The target is a DNA-binding transcriptional regulator of the ArsR family.

Target sequence: MSPRTPSKRQGPGKRQRSYAPVFAALGDRTRLSLVVRLSGGQPQSIAQLTEGSPLTRQAITKHLRVLESVGIVHAVRNGRENLFEFNPQPLEEMKRYLDLVSQQWDQALGRLKSFVEE

Starting nanobody, numbered sequentially along the chain: DVQLVESGGGLVQPGGSLRLSCAASGFTSSILWMSWFRQAPGKEREFIGAIDLIVGITYYADSEKGRFTISRDNSKNTLYLQMNSLRPEDTAVYYCAAGRNNLLINPESYGYWGQGTLVTVSS

All structures and binding outcomes here are computational predictions, and none has been measured.

## Variant 1: I54P

I54P places a proline in the nanobody's CDR2. The starting design has no reliably modelled position on the target, so the contacts of Ile54 are unknown. With this substitution, predicted affinity is neither gained nor lost. Pro54 rests against target Val36, but the starting design remains the parent sequence, the best so far and the base for the next variant.

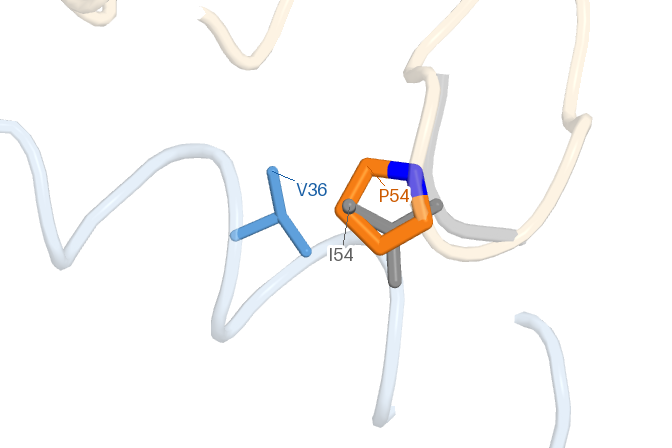
I54P beside target Val36, with the old side chain gray, the new one orange and the target blue. The close-ups each come from a single predicted structure, whose polar contacts are dashed; the discussion ignores those that don't recur across predictions.

## Variant 2: N102G

N102G removes the side chain of CDR3 Asn102, whose contacts are likewise unknown. If this substitution were made, binding would probably improve. The Gly102 backbone hydrogen-bonds to target Arg37 and Gln44, perhaps because a small, flexible glycine lets the loop approach closely. N102G joins the parent sequence.

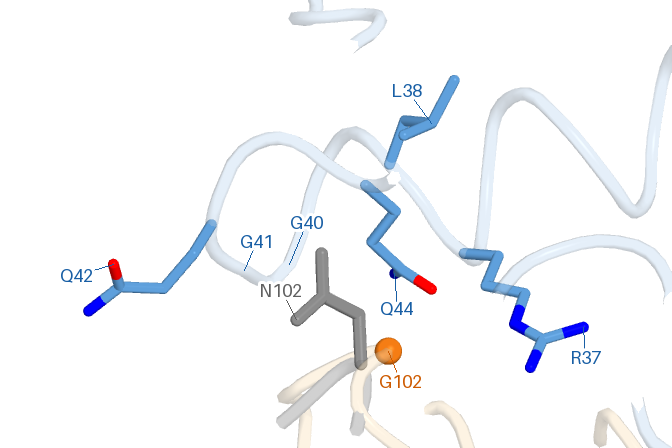
N102G among target Arg37, Gly40, Gln42 and Gln44.

## Variant 3: W33E

W33E puts an acidic side chain in place of CDR1 Trp33, which lies against target Val36 and Arg37. Predicted affinity worsens sharply. The complex is no longer modelled reliably, suggesting that a possible attraction to the arginine cannot replace a broad aromatic surface. Trp33 stays.

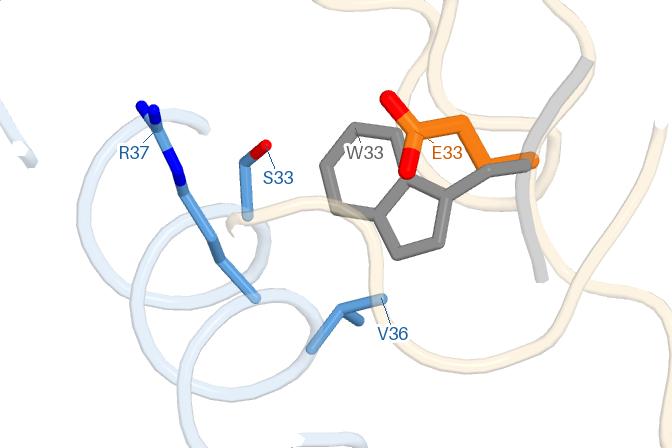
W33E, laid onto the parent's pose, with target Ser33, Val36 and Arg37.

## Variant 4: Y59W

Y59W enlarges CDR2 Tyr59, which hydrogen-bonds to target Ser33 and touches target loop residues Gly52 and Ser53. The computed consequence is that binding worsens. The variant's placement becomes uncertain, possibly because the larger double ring fits poorly between the target's helix and loop. Tyr59 is retained.

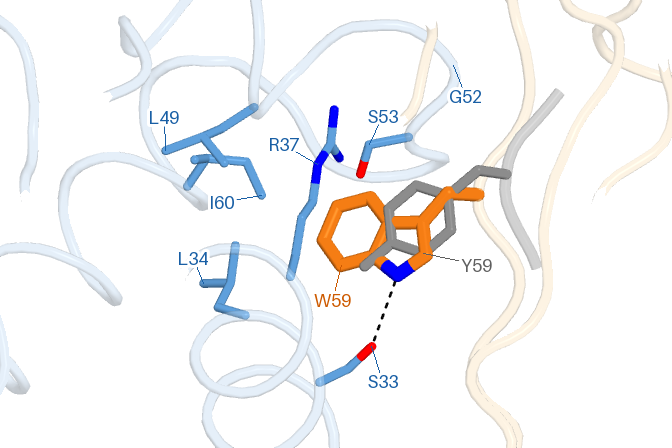
Y59W near target Ser33, Arg37, Gly52 and Ser53.

## Variant 5: I54S

I54S swaps binder Ile54, which now contacts target Val36, for a small polar residue. Introduced into the parent sequence, it produces a large loss in predicted binding, and no dependable binding mode emerges. Since proline is tolerated in the starting design, this position probably needs nonpolar bulk more than one exact shape. Ile54 stays.

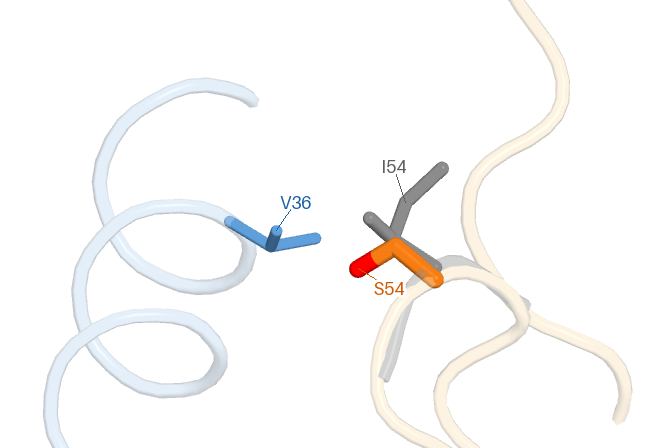
I54S, superimposed on the parent's pose, next to target Val36.

## Variant 6: Y59T

Y59T keeps a hydroxyl but removes the ring of binder Tyr59, which reaches target Ser33, Gly52 and Ser53. As a result, much of the predicted affinity is lost, and the docking becomes unreliable. Threonine fares worse than tryptophan, which suggests that aromatic reach matters and that tyrosine is the best-fitting size of the three. The parent sequence is unchanged.

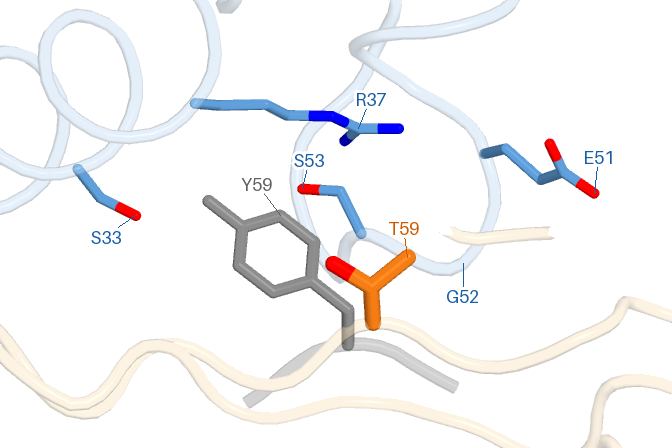
Y59T with target Ser33, Arg37, Gly52 and Ser53.

## Variant 7: W33F

W33F puts a smaller aromatic ring where binder Trp33 meets target Val36 and Arg37. With this change, binding would be expected to improve. Phe33 keeps both contacts, and binder Tyr59 now also touches target Arg37. The compact ring may preserve the packing that glutamate cannot supply while leaving its neighbours room to settle. W33F is carried forward.

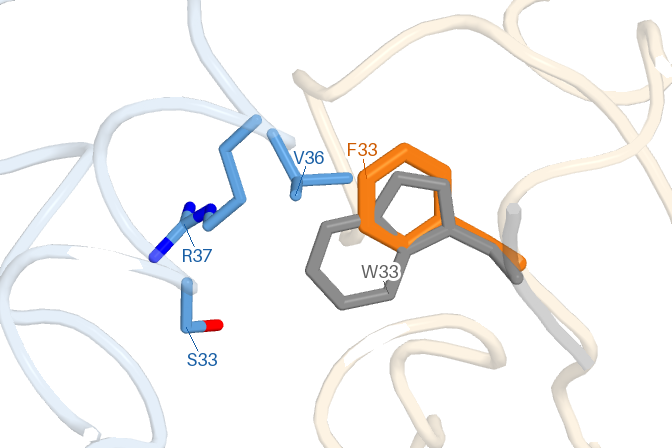
W33F beside target Ser33, Val36 and Arg37.

## Variant 8: L32Y

L32Y introduces a ring at CDR1 Leu32, another partner of target Val36. Modelled affinity worsens. Tyr32 still touches that valine, and binder Asn101 gains a contact with target Arg37. However, binder Ile54 and Ile57 part from target Val36 and Ser33, respectively, and binder Gly102 loses its hydrogen bond to target Arg37. The added bulk seems to displace other parts of the interface, so Leu32 stays.

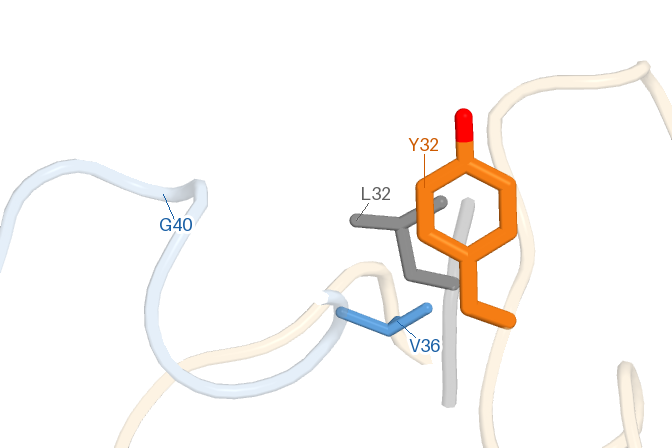
L32Y near target Val36 and Gly40.

## Variant 9: L104E

L104E places a negative charge where CDR3 Leu104 leans on target Arg37. The predicted consequence is far weaker binding, with no well-defined complex. Arginine has a hydrocarbon stem as well as a charged tip, and leucine probably covers a surface where a carboxylate would be costly to bury. Leu104 is retained.

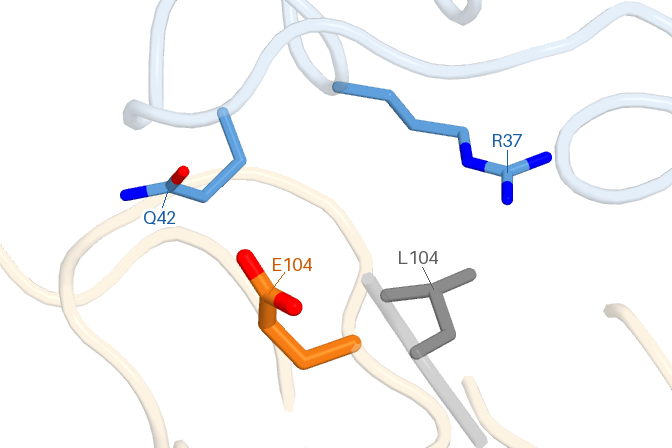
L104E, laid onto the parent's pose, with target Arg37 and Gln42.

## Variant 10: L103W

L103W enlarges CDR3 Leu103, which contacts target Gln42 and Gln44. Placed in the parent sequence, it produces a gain in predicted binding. Trp103 lies against target Gln48 instead, and its broad ring plausibly covers this helical glutamine better than leucine covers the two in the loop. L103W is carried forward.

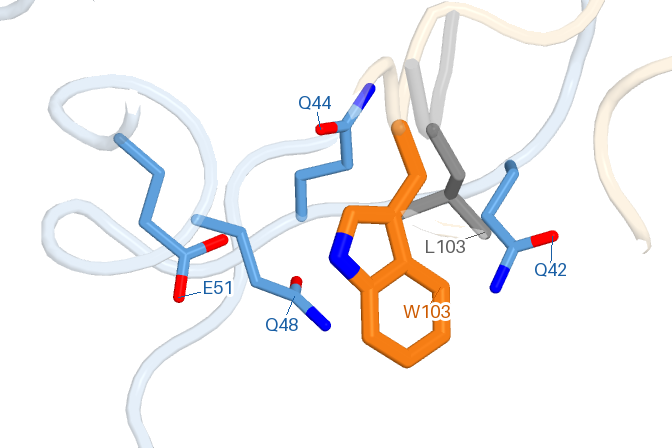
L103W among target Gln42, Gln44, Gln48 and Glu51.

## Variant 11: I105R

I105R brings a positive charge to CDR3 Ile105, which touches target Glu51. As a result, predicted affinity falls. Arg105 keeps the contact and adds a salt bridge to the glutamate, but binder Asn101 loses its hydrogen bond to target Gln42. The new ion pair may not repay that loss and the cost of stripping water from both charges. Ile105 stays.

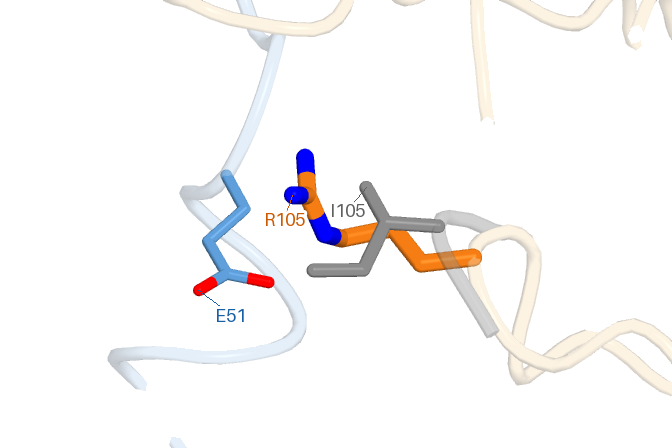
I105R beside target Glu51.

## Variant 12: D52H

D52H replaces CDR2 Asp52, which hydrogen-bonds to target Ser33 and touches target Val36. If it were made, binding would probably be severely compromised. The model no longer settles on a clear arrangement, perhaps because histidine is too bulky here or because the negative charge is missed. Asp52 is retained.

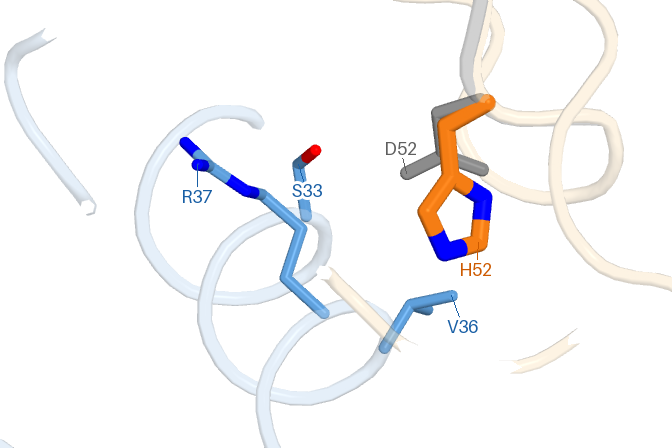
D52H, superimposed on the parent's pose, with target Ser33, Val36 and Arg37.

## Variant 13: L104H

L104H sets a polar ring where binder Leu104 meets target Arg37. Computed affinity drops steeply, and the nanobody cannot be placed with confidence. Two quite different polar residues now give the same result, pointing to a need for a hydrophobic side chain. Leu104 stays.

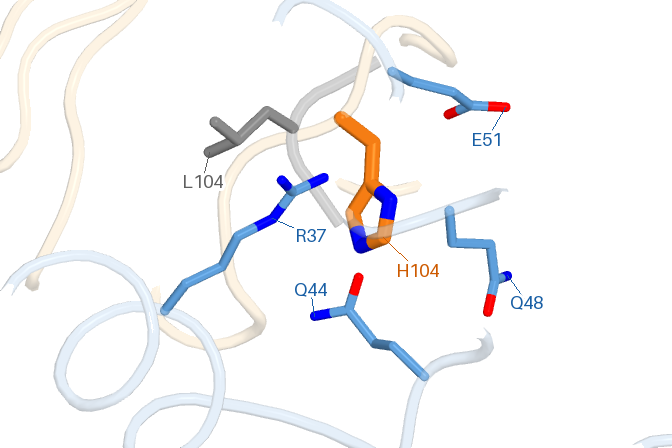
L104H near target Arg37, Gln44, Gln48 and Glu51.

## Variant 14: D52K

D52K reverses the charge of binder Asp52, the partner of target Ser33 and Val36. The expected consequence is much weaker binding, again without a trustworthy structure. Like histidine, lysine is larger than aspartate and not acidic, so crowding or an unfavorable charge near target Arg37 could be responsible. The parent sequence is unchanged.

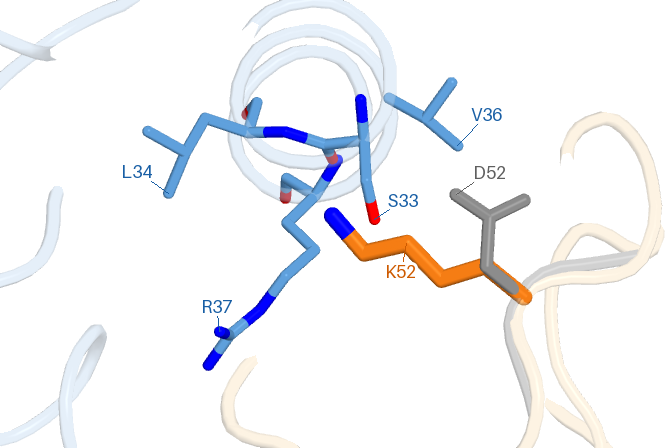
D52K, laid onto the parent's pose, with target Ser33, Leu34, Val36 and Arg37.

## Variant 15: I105L

I105L shifts the branch point of the binder side chain that touches target Glu51. Introduced into the parent sequence, it produces essentially no change in predicted binding. Leu105 makes the same contact, so exact shape appears to matter little between these two nonpolar residues. Ile105 is kept.

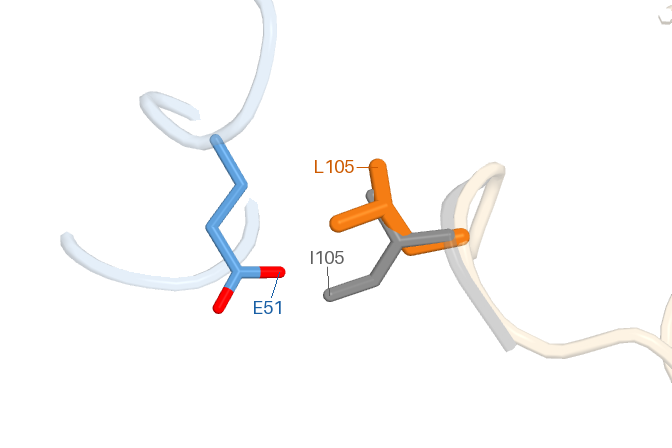
I105L next to target Glu51.

## Variant 16: N101R

N101R lengthens and charges CDR3 Asn101, which hydrogen-bonds to target Gln42. The resulting predicted affinity is about the same. Arg101 also bonds to that glutamine, suggesting that either polar side chain can serve. Binder Trp103 gains a hydrogen bond to target Glu51, and the contacts do not explain why this brings no net benefit. Asn101 stays.

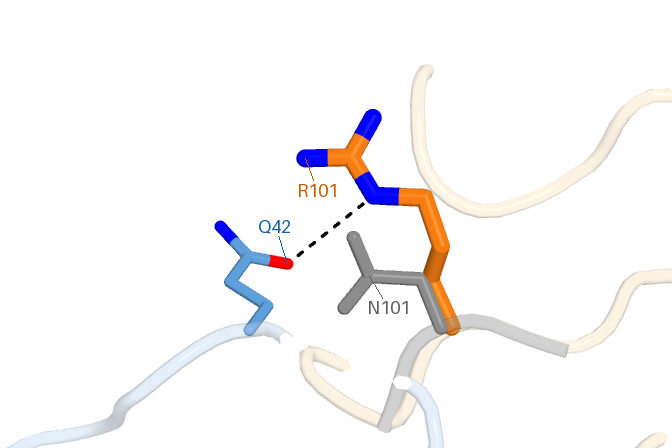
N101R beside target Gln42.

## Variant 17: I57T

I57T puts a smaller, hydroxyl-bearing residue at CDR2 Ile57, which contacts target Arg29 and Ser33. If it were made, binding would probably improve. Thr57 leaves the arginine but touches the serine and hydrogen-bonds to it, while binder Asp52 and Tyr59 give up their bonds to that serine.

Elsewhere, binder Arg100 gains contact with target Gly40, binder Trp103 bonds to target Glu51, and binder Leu32 leaves target Val36. Threonine may suit the polar serine better, although the gain cannot be traced to any one contact. I57T joins the parent sequence.

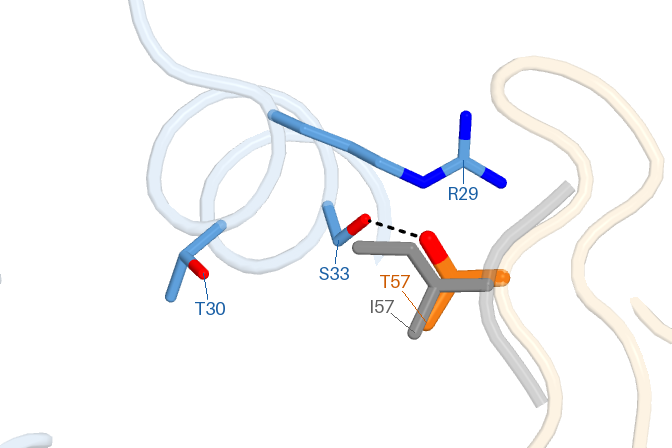
I57T with target Arg29, Thr30 and Ser33.

## Variant 18: V55F

V55F enlarges CDR2 Val55, which touches target Arg29 and Leu32 and makes a backbone hydrogen bond to that arginine. Predicted affinity worsens. Phe55 keeps the bond, but its ring lies against target Leu32 and Val36. Binder Asp52 loses contact with that valine, and binder Trp103 loses its bond to target Glu51. The ring probably crowds the helix and shifts the nanobody, so Val55 stays.

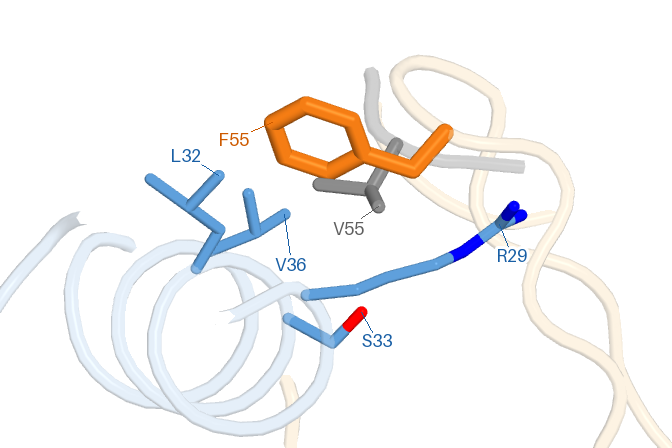
V55F among target Arg29, Leu32, Ser33 and Val36.

## The final design and what the predictions favor

The best design of the series carries W33F, I57T, N102G and L103W. Its interface is modelled with confidence, and it is predicted to bind far better than the starting nanobody.

Final sequence: DVQLVESGGGLVQPGGSLRLSCAASGFTSSILFMSWFRQAPGKEREFIGAIDLIVGTTYYADSEKGRFTISRDNSKNTLYLQMNSLRPEDTAVYYCAAGRNGWLINPESYGYWGQGTLVTVSS

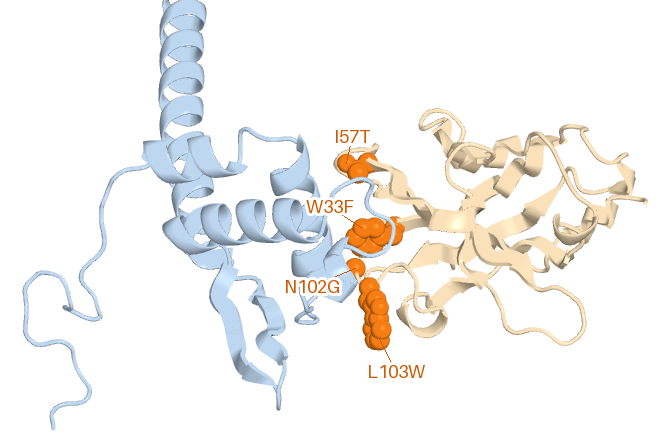
The final complex, with the target pale blue, the nanobody pale orange and the side chains that differ from the start as orange spheres.

The predictions favor snug, largely nonpolar cover for the target helix running through Arg29, Leu32, Ser33, Val36 and Arg37. On the binder, this means a compact aromatic ring at 33, nonpolar bulk at 54, a small hydrophobic residue at 55 and leucine at 104. Binder Asp52 fits beside target Val36, Thr57 offers a hydroxyl to target Ser33, and Tyr59 spans from target Arg37 to Gly52 and Ser53. Framework Tyr60 adds a backbone hydrogen bond to target Gly52.

In CDR3, they favor glycine at 102, whose backbone bonds to target Arg37 and Gln44, and tryptophan at 103, which reaches target Gln48 and Glu51. Binder Arg100 bonds to the backbone of target Gly40. There is some latitude at 101, where asparagine or arginine engages target Gln42, and at 105, where isoleucine or leucine meets target Glu51.

The predictions disfavor polar replacements at binder positions 33, 54 and 104, larger or basic residues at 52, added rings at 32 and 55, and a bigger or smaller side chain at 59. They also argue against trading hydrophobic packing for a charge simply because the target offers an opposite one nearby.